# Mutational analysis of a nanobody against a Photobacterium LprI family protein

The nanobody covers a largely helical surface of a lysozyme inhibitor LprI family protein from Photobacterium, where methionines, aliphatic side chains and aromatic rings lie among serines and glutamates. All structures and binding effects described here are computed rather than measured.

Target: MTSTDHLTQTEMNQMASDSYNRSLSKMNEIYSQLMNKLDNDQTEAYGSAQSKWIEYIEAHARSVANMYKGGSIYPLIYYSELETLVFERTARLQSELDELENIGLP

Starting nanobody: QVQLQESGGGLVQAGGSLRLSCAASGTLSNFFAMGWYRQAPGKEREFVATIFGVTLPFYADSVKGRFTISRDNAKNTVYLQMNSLKPEDTAVYYCAVSSKLLPGKTYWGQGTQVTVSS

Predicted starting complex, target first:
Amino acid sequence: MTSTDHLTQTEMNQMASDSYNRSLSKMNEIYSQLMNKLDNDQTEAYGSAQSKWIEYIEAHARSVANMYKGGSIYPLIYYSELETLVFERTARLQSELDELENIGLP
Amino acid sequence: QVQLQESGGGLVQAGGSLRLSCAASGTLSNFFAMGWYRQAPGKEREFVATIFGVTLPFYADSVKGRFTISRDNAKNTVYLQMNSLKPEDTAVYYCAVSSKLLPGKTYWGQGTQVTVSS
Repeated sequence: MTSTDHLTQTEMNQMASDSYNRSLSKMNEIYSQLMNKLDNDQTEAYGSAQSKWIEYIEAHARSVANMYKGGSIYPLIYYSELETLVFERTARLQSELDELENIGLP
Repeated sequence: QVQLQESGGGLVQAGGSLRLSCAASGTLSNFFAMGWYRQAPGKEREFVATIFGVTLPFYADSVKGRFTISRDNAKNTVYLQMNSLKPEDTAVYYCAVSSKLLPGKTYWGQGTQVTVSS
């Protein structure tokens, strides 16, 4: 008797949504720290870029999950792809934040 | 063609630990799920663990609490840390990855033997 059937597809989908939301919260934390180091013009430009990046990843994750359109697994694939993209973005934002923090002293 | 290279199998005493690795020849970004299955002699292949995205794992009841799956995106590698091994864990362990864009397509490794002696 070996199984993963303790979890329904609905429960797995919710867990994926929760994982994505946690990764998003971490990204937003790093993003806020980065914004605090920029002047007003750069903050506005970064805000626009970040907003459009959010739109992009939602569209991209839909394109990936669309191979499973109509299936109950669709949200699992969708949120898992979003989480992957958020991890990549967070690494980029962290790298930029690190550079700004290192420039602060001669 | 996706190729999977498993490593880390071997012989271990009951209660011991092993860490399996599976390196993919392509990028892990091509797969929505990566995991491990095992097959003991005379038995059907059975699910062990899978990871979706970066951080979301699911485990078979028989290994929950003893095994941990993880991935390293930079190395295109998935890991299975196996602790508190039992003779019942003896099997060939197969890495498997599920394609994002080819529904139902799963790529399999050739397997690595894990033997747990009493």

Numbering is sequential along each chain and follows no antibody scheme. The nanobody's CDR2 loop spans the target from Leu7, Met12 and Met15 to Glu83 and Phe87. CDR1 meets target Tyr68 and Ile77, while CDR3 reaches target Val64, Met67, Tyr68 and Glu81. Each step mutates the incumbent, the best nanobody so far, and is compared with it.

## 1. Tyr59Leu

Tyr59 in CDR2 grazes target Thr4. With leucine, predicted affinity is lower, and the starting design is retained. Leu59 gains a backbone hydrogen bond to Thr4, but binder Thr55 stops packing against target Glu83, a loss that may outweigh the gain.

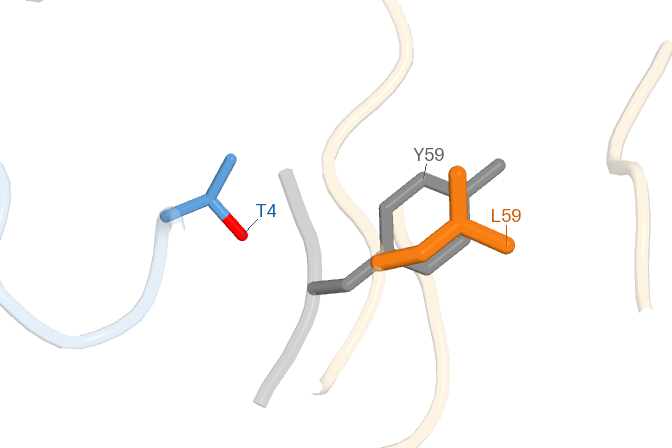
Tyr59Leu beside target Thr4, with the old side chain gray, the new one orange and the target blue. Only one of the repeated predictions is pictured each time, with dashes for its possible hydrogen bonds; the text counts only contacts that most of the models share.

## 2. Leu56Val and Phe58Leu

In CDR2, Leu56 rests on target Met15 and Ala16, and Phe58 on target Leu7, Met12 and Met15. The pair gives far lower predicted affinity and is discarded. No reliable pose emerges, possibly because two smaller side chains leave this hydrophobic patch poorly covered.

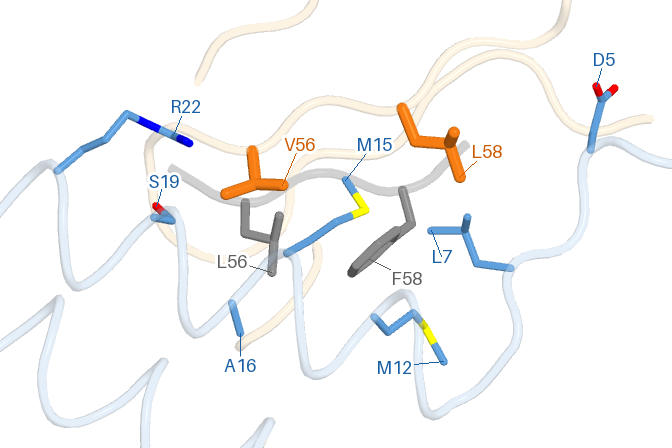
Leu56Val and Phe58Leu near target Leu7, Met12, Met15 and Ala16.

## 3. Thr55Glu and Gly104His

Thr55 in CDR2 hydrogen-bonds to target Glu83 through backbone and side chain and contacts target Phe87; Gly104 in CDR3 brushes target Tyr68. Predicted affinity is much lower, so the incumbent stands. The complex cannot be modelled confidently. Repulsion between Glu55 and target Glu83 is plausible, although the histidine may contribute.

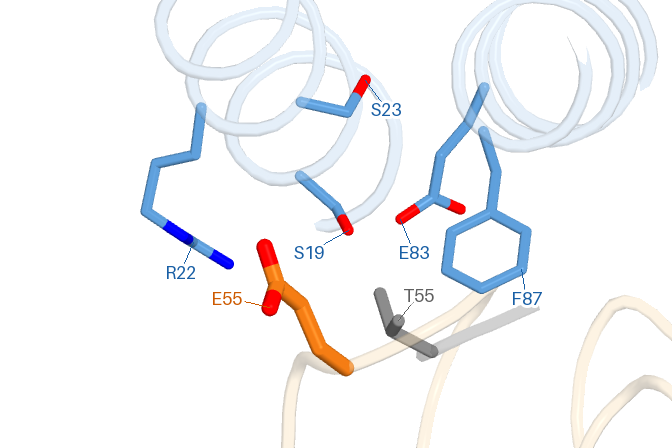
Thr55Glu near target Arg22, Glu83 and Phe87.

## 4. Leu56Pro

Proline replaces the CDR2 leucine lying against target Met15 and Ala16. This leaves predicted affinity far lower, and leucine stays. The binding geometry becomes uncertain; proline probably both removes packing and distorts the local backbone.

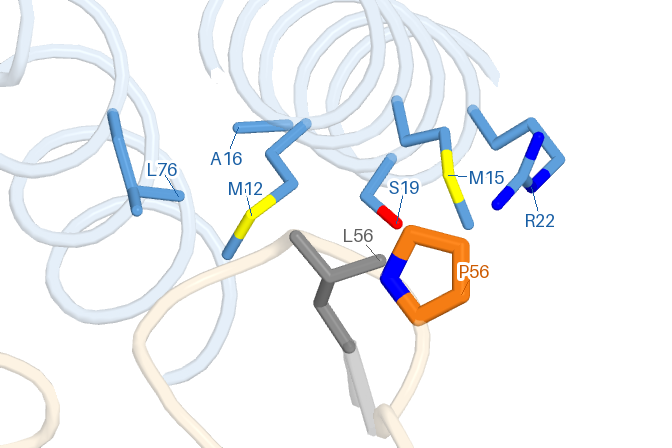
Leu56Pro laid onto the incumbent's pose, near target Met15 and Ala16.

## 5. Phe52Trp and Leu102Val

Phe52 in CDR2 sits against target Leu76, whereas Leu102 in CDR3 has no persistent partner. Predicted affinity is higher, and both mutations enter the incumbent. Trp52 keeps the Leu76 contact and Val102 remains unengaged. The larger ring may cover the hydrophobic surface better, although its effect is not isolated.

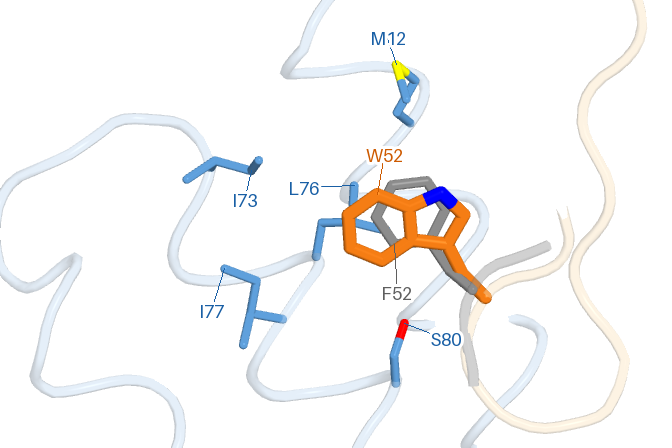
Phe52Trp near target Ile73, Leu76 and Ile77.

## 6. Pro103Lys

Pro103 in CDR3 contacts target Met67. Lysine brings higher predicted affinity and is carried forward. It hydrogen-bonds to the backbone of Met67 and lies against both Met67 and target Tyr68. Its long hydrocarbon stem and terminal amine probably suit a loop offering both nonpolar side chains and an accessible carbonyl.

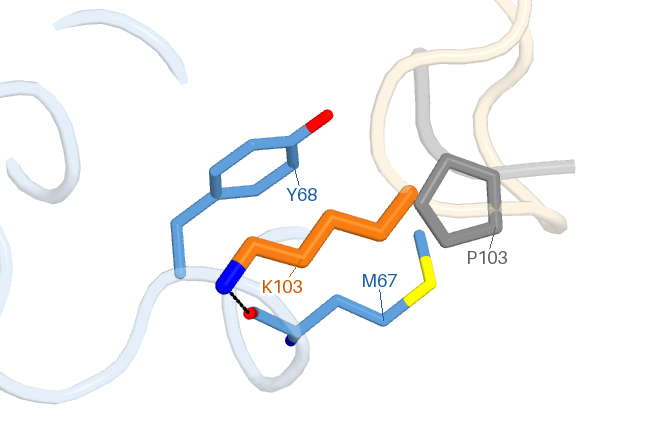
Pro103Lys beside target Met67 and Tyr68.

## 7. Gly53Asn and Gly104Leu

Gly53 in CDR2 skims target Ser80, Glu83 and Thr84, and the Gly104 backbone now hydrogen-bonds to target Tyr68. Predicted affinity is far lower; both glycines stay. Asn53 hydrogen-bonds to Ser80 and Glu83, and Leu104 adds packing against target Ile77. However, the pose shifts: binder Val54 loses its bond to Glu83, and binder Phe32 leaves Tyr68. The added bulk seems to buy new contacts at the expense of better ones.

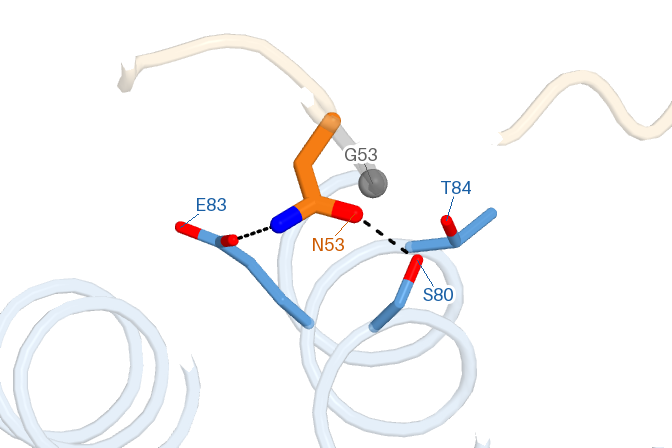
Gly53Asn beside target Ser80, Glu83 and Thr84.

## 8. Trp52Val and Val102Ile

Trp52 rests on target Leu76, and Val102 only grazes target Met67. The variant has much lower predicted affinity and is dropped. Both contacts persist, but binder Thr55 loses its backbone hydrogen bond to target Glu83. A large ring at position 52 may therefore help seat CDR2.

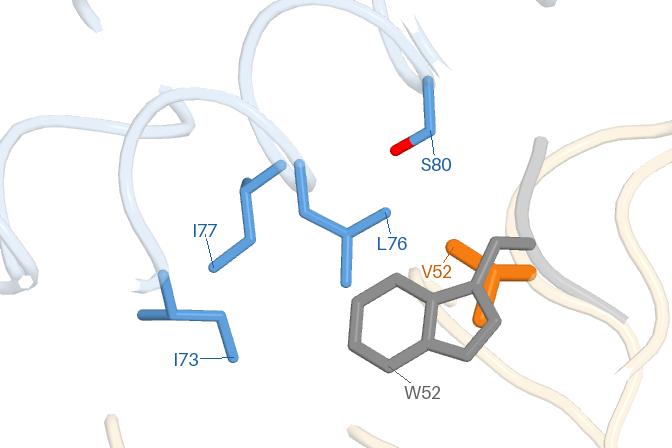
Trp52Val near target Ile73, Leu76 and Ile77.

## 9. Leu101Asp

Leu101 in CDR3 makes marginal contact with target Met67. Aspartate leaves predicted affinity far lower and is rejected. No dependable pose is found. So light a contact hardly explains the loss, but a carboxylate may be unfavorable near the methionine or may disturb the loop.

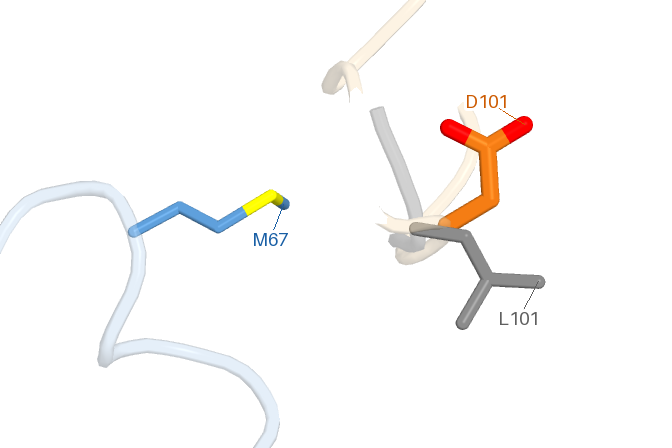
Leu101Asp laid onto the incumbent's pose, beside target Met67.

## 10. Leu56Ile and Pro57Thr

Leu56 touches target Met15 and Ala16, while its CDR2 neighbor Pro57 has no stable contact. Predicted affinity is higher, making this the new incumbent. Ile56 meets target Ala16, Ser19, Ser80 and Glu83, Thr57 brushes Met15, and binder Phe58 gains target Leu76, although binder Val54 and Thr55 lose some packing. Different branching, release from proline's constraint, or both may settle the loop between the helices.

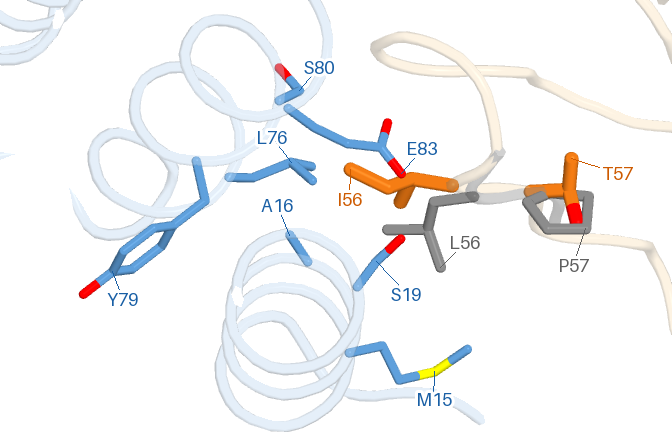
Leu56Ile and Pro57Thr near target Met15, Ala16, Ser19, Ser80 and Glu83.

## 11. Thr106Glu

Thr106 in CDR3 makes no lasting target contact. Predicted affinity is essentially unchanged, and the incumbent remains. Glu106 is equally detached, which probably explains why the charge is tolerated.

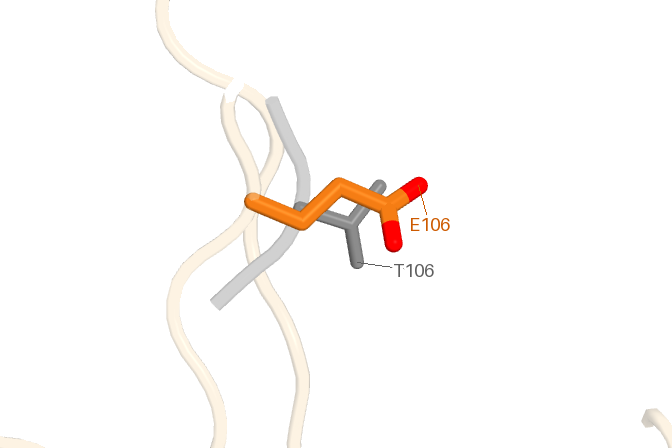
Thr106Glu, with no target residue close enough to draw.

## 12. Ile56Lys and Leu101Trp

Ile56 sits among target Ala16, Ser19, Ser80 and Glu83, and Leu101 skims target Met67. Together the mutations give far lower predicted affinity, and neither is kept. The nanobody cannot be placed reliably. Lysine may fit poorly between the helices, or tryptophan may crowd CDR3.

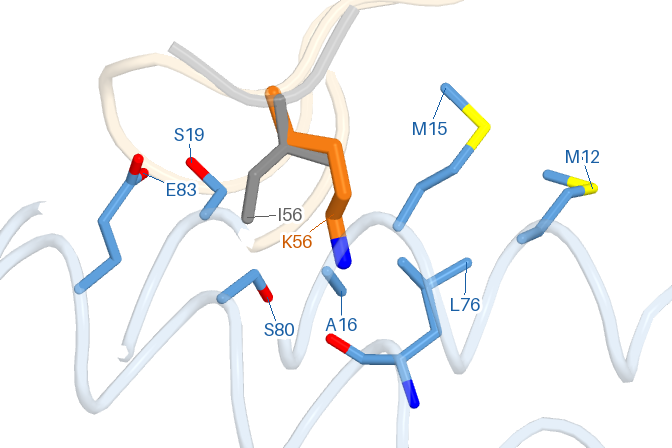
Ile56Lys laid onto the incumbent's pose, near target Ala16, Ser19, Ser80 and Glu83.

## 13. Met34Leu and Thr106Glu

Neither Met34 in CDR1 nor Thr106 steadily engages the target. Predicted affinity stays about level, so the pair is not adopted. The new residues also lack partners, and an added contact between binder Trp52 and target Ile77 brings no evident benefit.

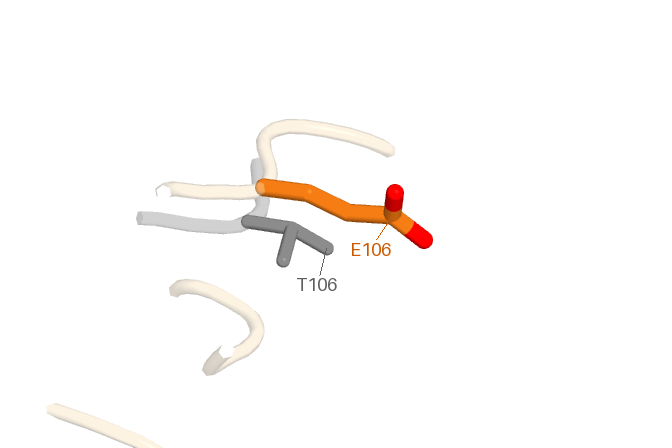
Thr106Glu, with no target residue within drawing range.

## 14. Val54His and Val102Arg

Val54 in CDR2 touches target Phe87 and makes a backbone hydrogen bond to target Glu83; Val102 brushes target Met67. Predicted affinity is much lower, and both valines stay. Without a trustworthy pose the cause is unclear, although the larger, more polar histidine may sit badly against Phe87.

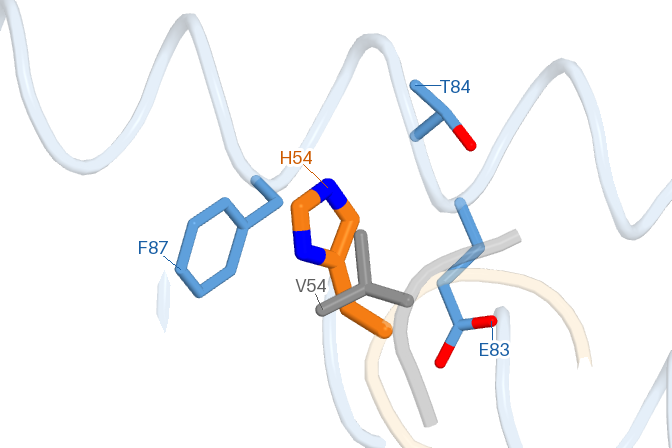
Val54His beside target Glu83, Thr84 and Phe87.

## 15. Phe32Met and Tyr59Asn

Phe32 in CDR1 lies against target Tyr68 and Ile77, and Tyr59 grazes target Thr4. There is little change in predicted affinity, and the incumbent is kept. Both replacements preserve these contacts, suggesting that a flexible hydrophobic chain can stand in for the ring at position 32.

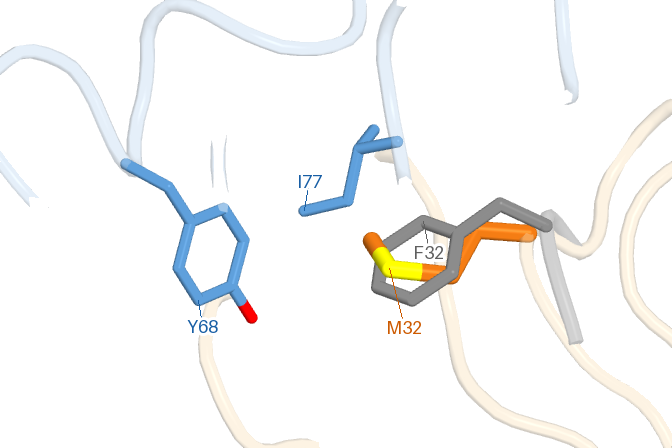
Phe32Met beside target Tyr68 and Ile77.

## 16. Gly53Tyr and Tyr59Glu

Gly53 lightly touches target Ser80, Glu83 and Thr84, as Tyr59 does target Thr4. With predicted affinity far lower, the variant is discarded. Tyr53 hydrogen-bonds to the backbone of target Met12 and packs broadly, while Glu59 has no steady contact. The pose shifts, costing binder Thr55 its hydrogen bonds to Glu83 and binder Phe32 its contact with target Tyr68. As in step 7, bulk at position 53 appears to displace the nanobody.

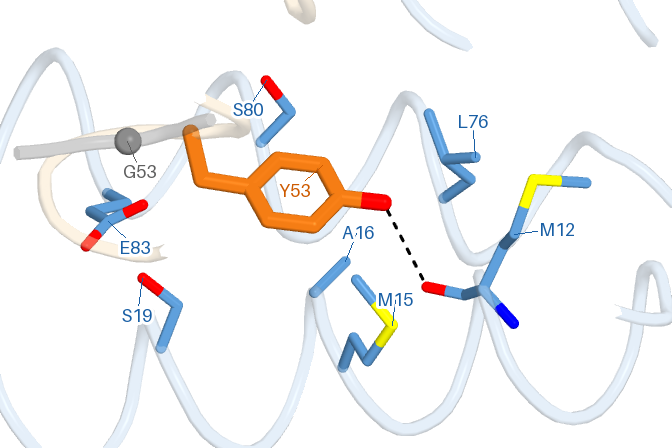
Gly53Tyr near target Met12, Met15, Leu76 and Ser80, with the incumbent laid onto the new pose.

## 17. Gly53Ile and Lys100Phe

Gly53 borders target Ser80, Glu83 and Thr84; Lys100 in CDR3 contacts target Val64 and forms a salt bridge with target Glu81. Predicted affinity is much lower, leaving the incumbent in place. No convincing pose results. Phenylalanine cannot form the salt bridge and isoleucine may crowd the helix, so either could be responsible.

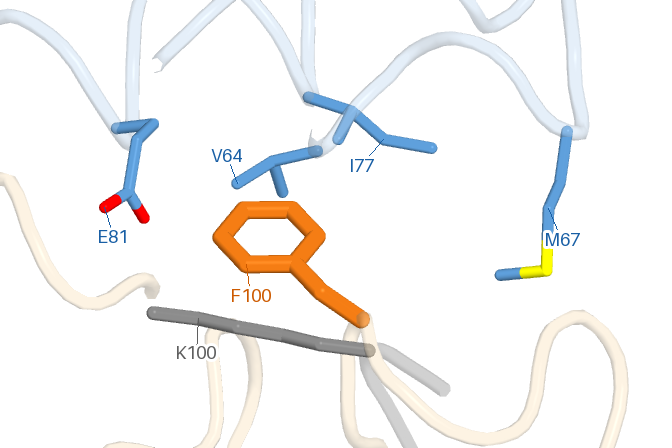
Lys100Phe laid onto the incumbent's pose, near target Val64 and Glu81.

## 18. Thr57Ile and Lys103Phe

Thr57 skims target Met15, while Lys103 lies along target Met67 and Tyr68 and hydrogen-bonds to the Met67 backbone. The pair yields far lower predicted affinity and is rejected. Its pose is uncertain. Loss of the lysine amine and the bulk of a rigid ring are plausible causes, but Ile57 cannot be excluded.

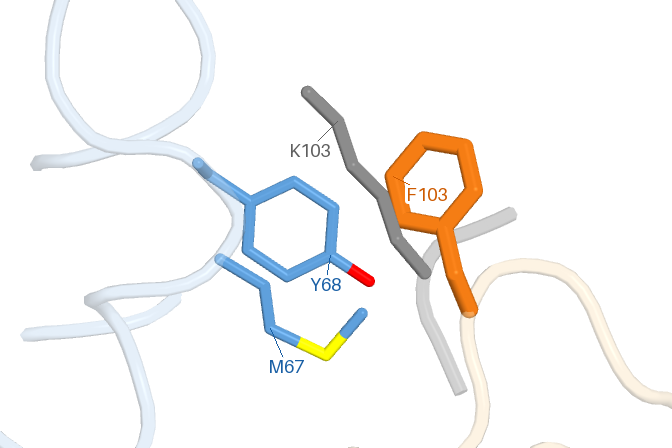
Lys103Phe beside target Met67 and Tyr68.

## 19. Ala33Gly

Ala33 in CDR1 has no consistent target contact. Predicted affinity is about the same, and alanine is retained. Gly33 likewise finds no partner, so the methyl group seems to matter little.

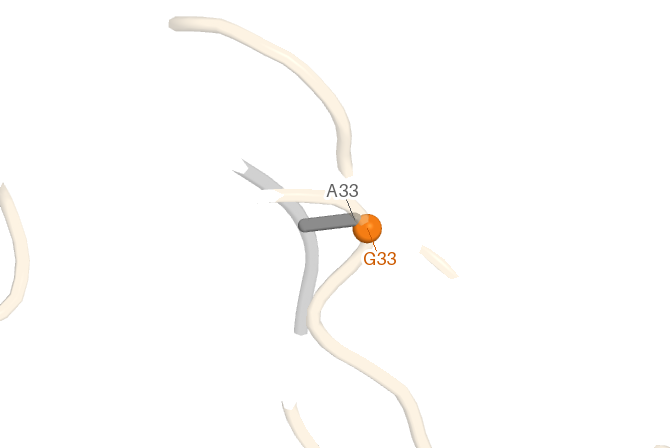
Ala33Gly, with no target residue near enough to show.

## Best design and target preferences

The best design carries Phe52Trp, Leu56Ile, Pro57Thr, Leu102Val and Pro103Lys. Its predicted affinity is far higher than that of the starting nanobody, and its interface is modelled with confidence.

Final nanobody: QVQLQESGGGLVQAGGSLRLSCAASGTLSNFFAMGWYRQAPGKEREFVATIWGVTITFYADSVKGRFTISRDNAKNTVYLQMNSLKPEDTAVYYCAVSSKLVKGKTYWGQGTQVTVSS

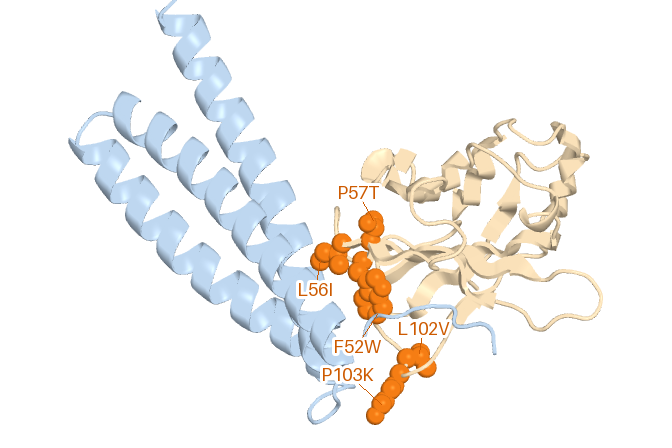
The final complex, with the target pale blue, the nanobody pale orange and side chains that differ from the start as orange spheres.

In CDR2, the predictions favor hydrophobic coverage: a large aromatic at position 52 against target Ile73 and Leu76, isoleucine at 56 between the helices (tested only with Thr57), and phenylalanine at 58 over target Leu7, Met12, Met15 and Leu76. Binder Val54 and Thr55 add hydrogen bonds to target Glu83 while covering target Phe87. In CDR1, phenylalanine or methionine at 32 suits target Tyr68 and Ile77.

In CDR3, they favor lysine at 100 for target Glu81, lysine at 103 for the backbone of target Met67, and glycine at 104, whose backbone bonds to target Tyr68. Among the adopted mutations, only Pro103Lys is shown to raise predicted affinity on its own.

The predictions disfavor proline at 56, aspartate at 101 and, less strongly, leucine at 59. Paired mutations also argue against enlarging binder Gly53, shrinking 52 or 58, placing an acid at 55, or replacing either lysine with phenylalanine. Positions 33, 34 and 106 tolerate the changes tried without benefit. Extra contacts appear to be a poor trade when they move CDR2 off its hydrogen bonds to target Glu83.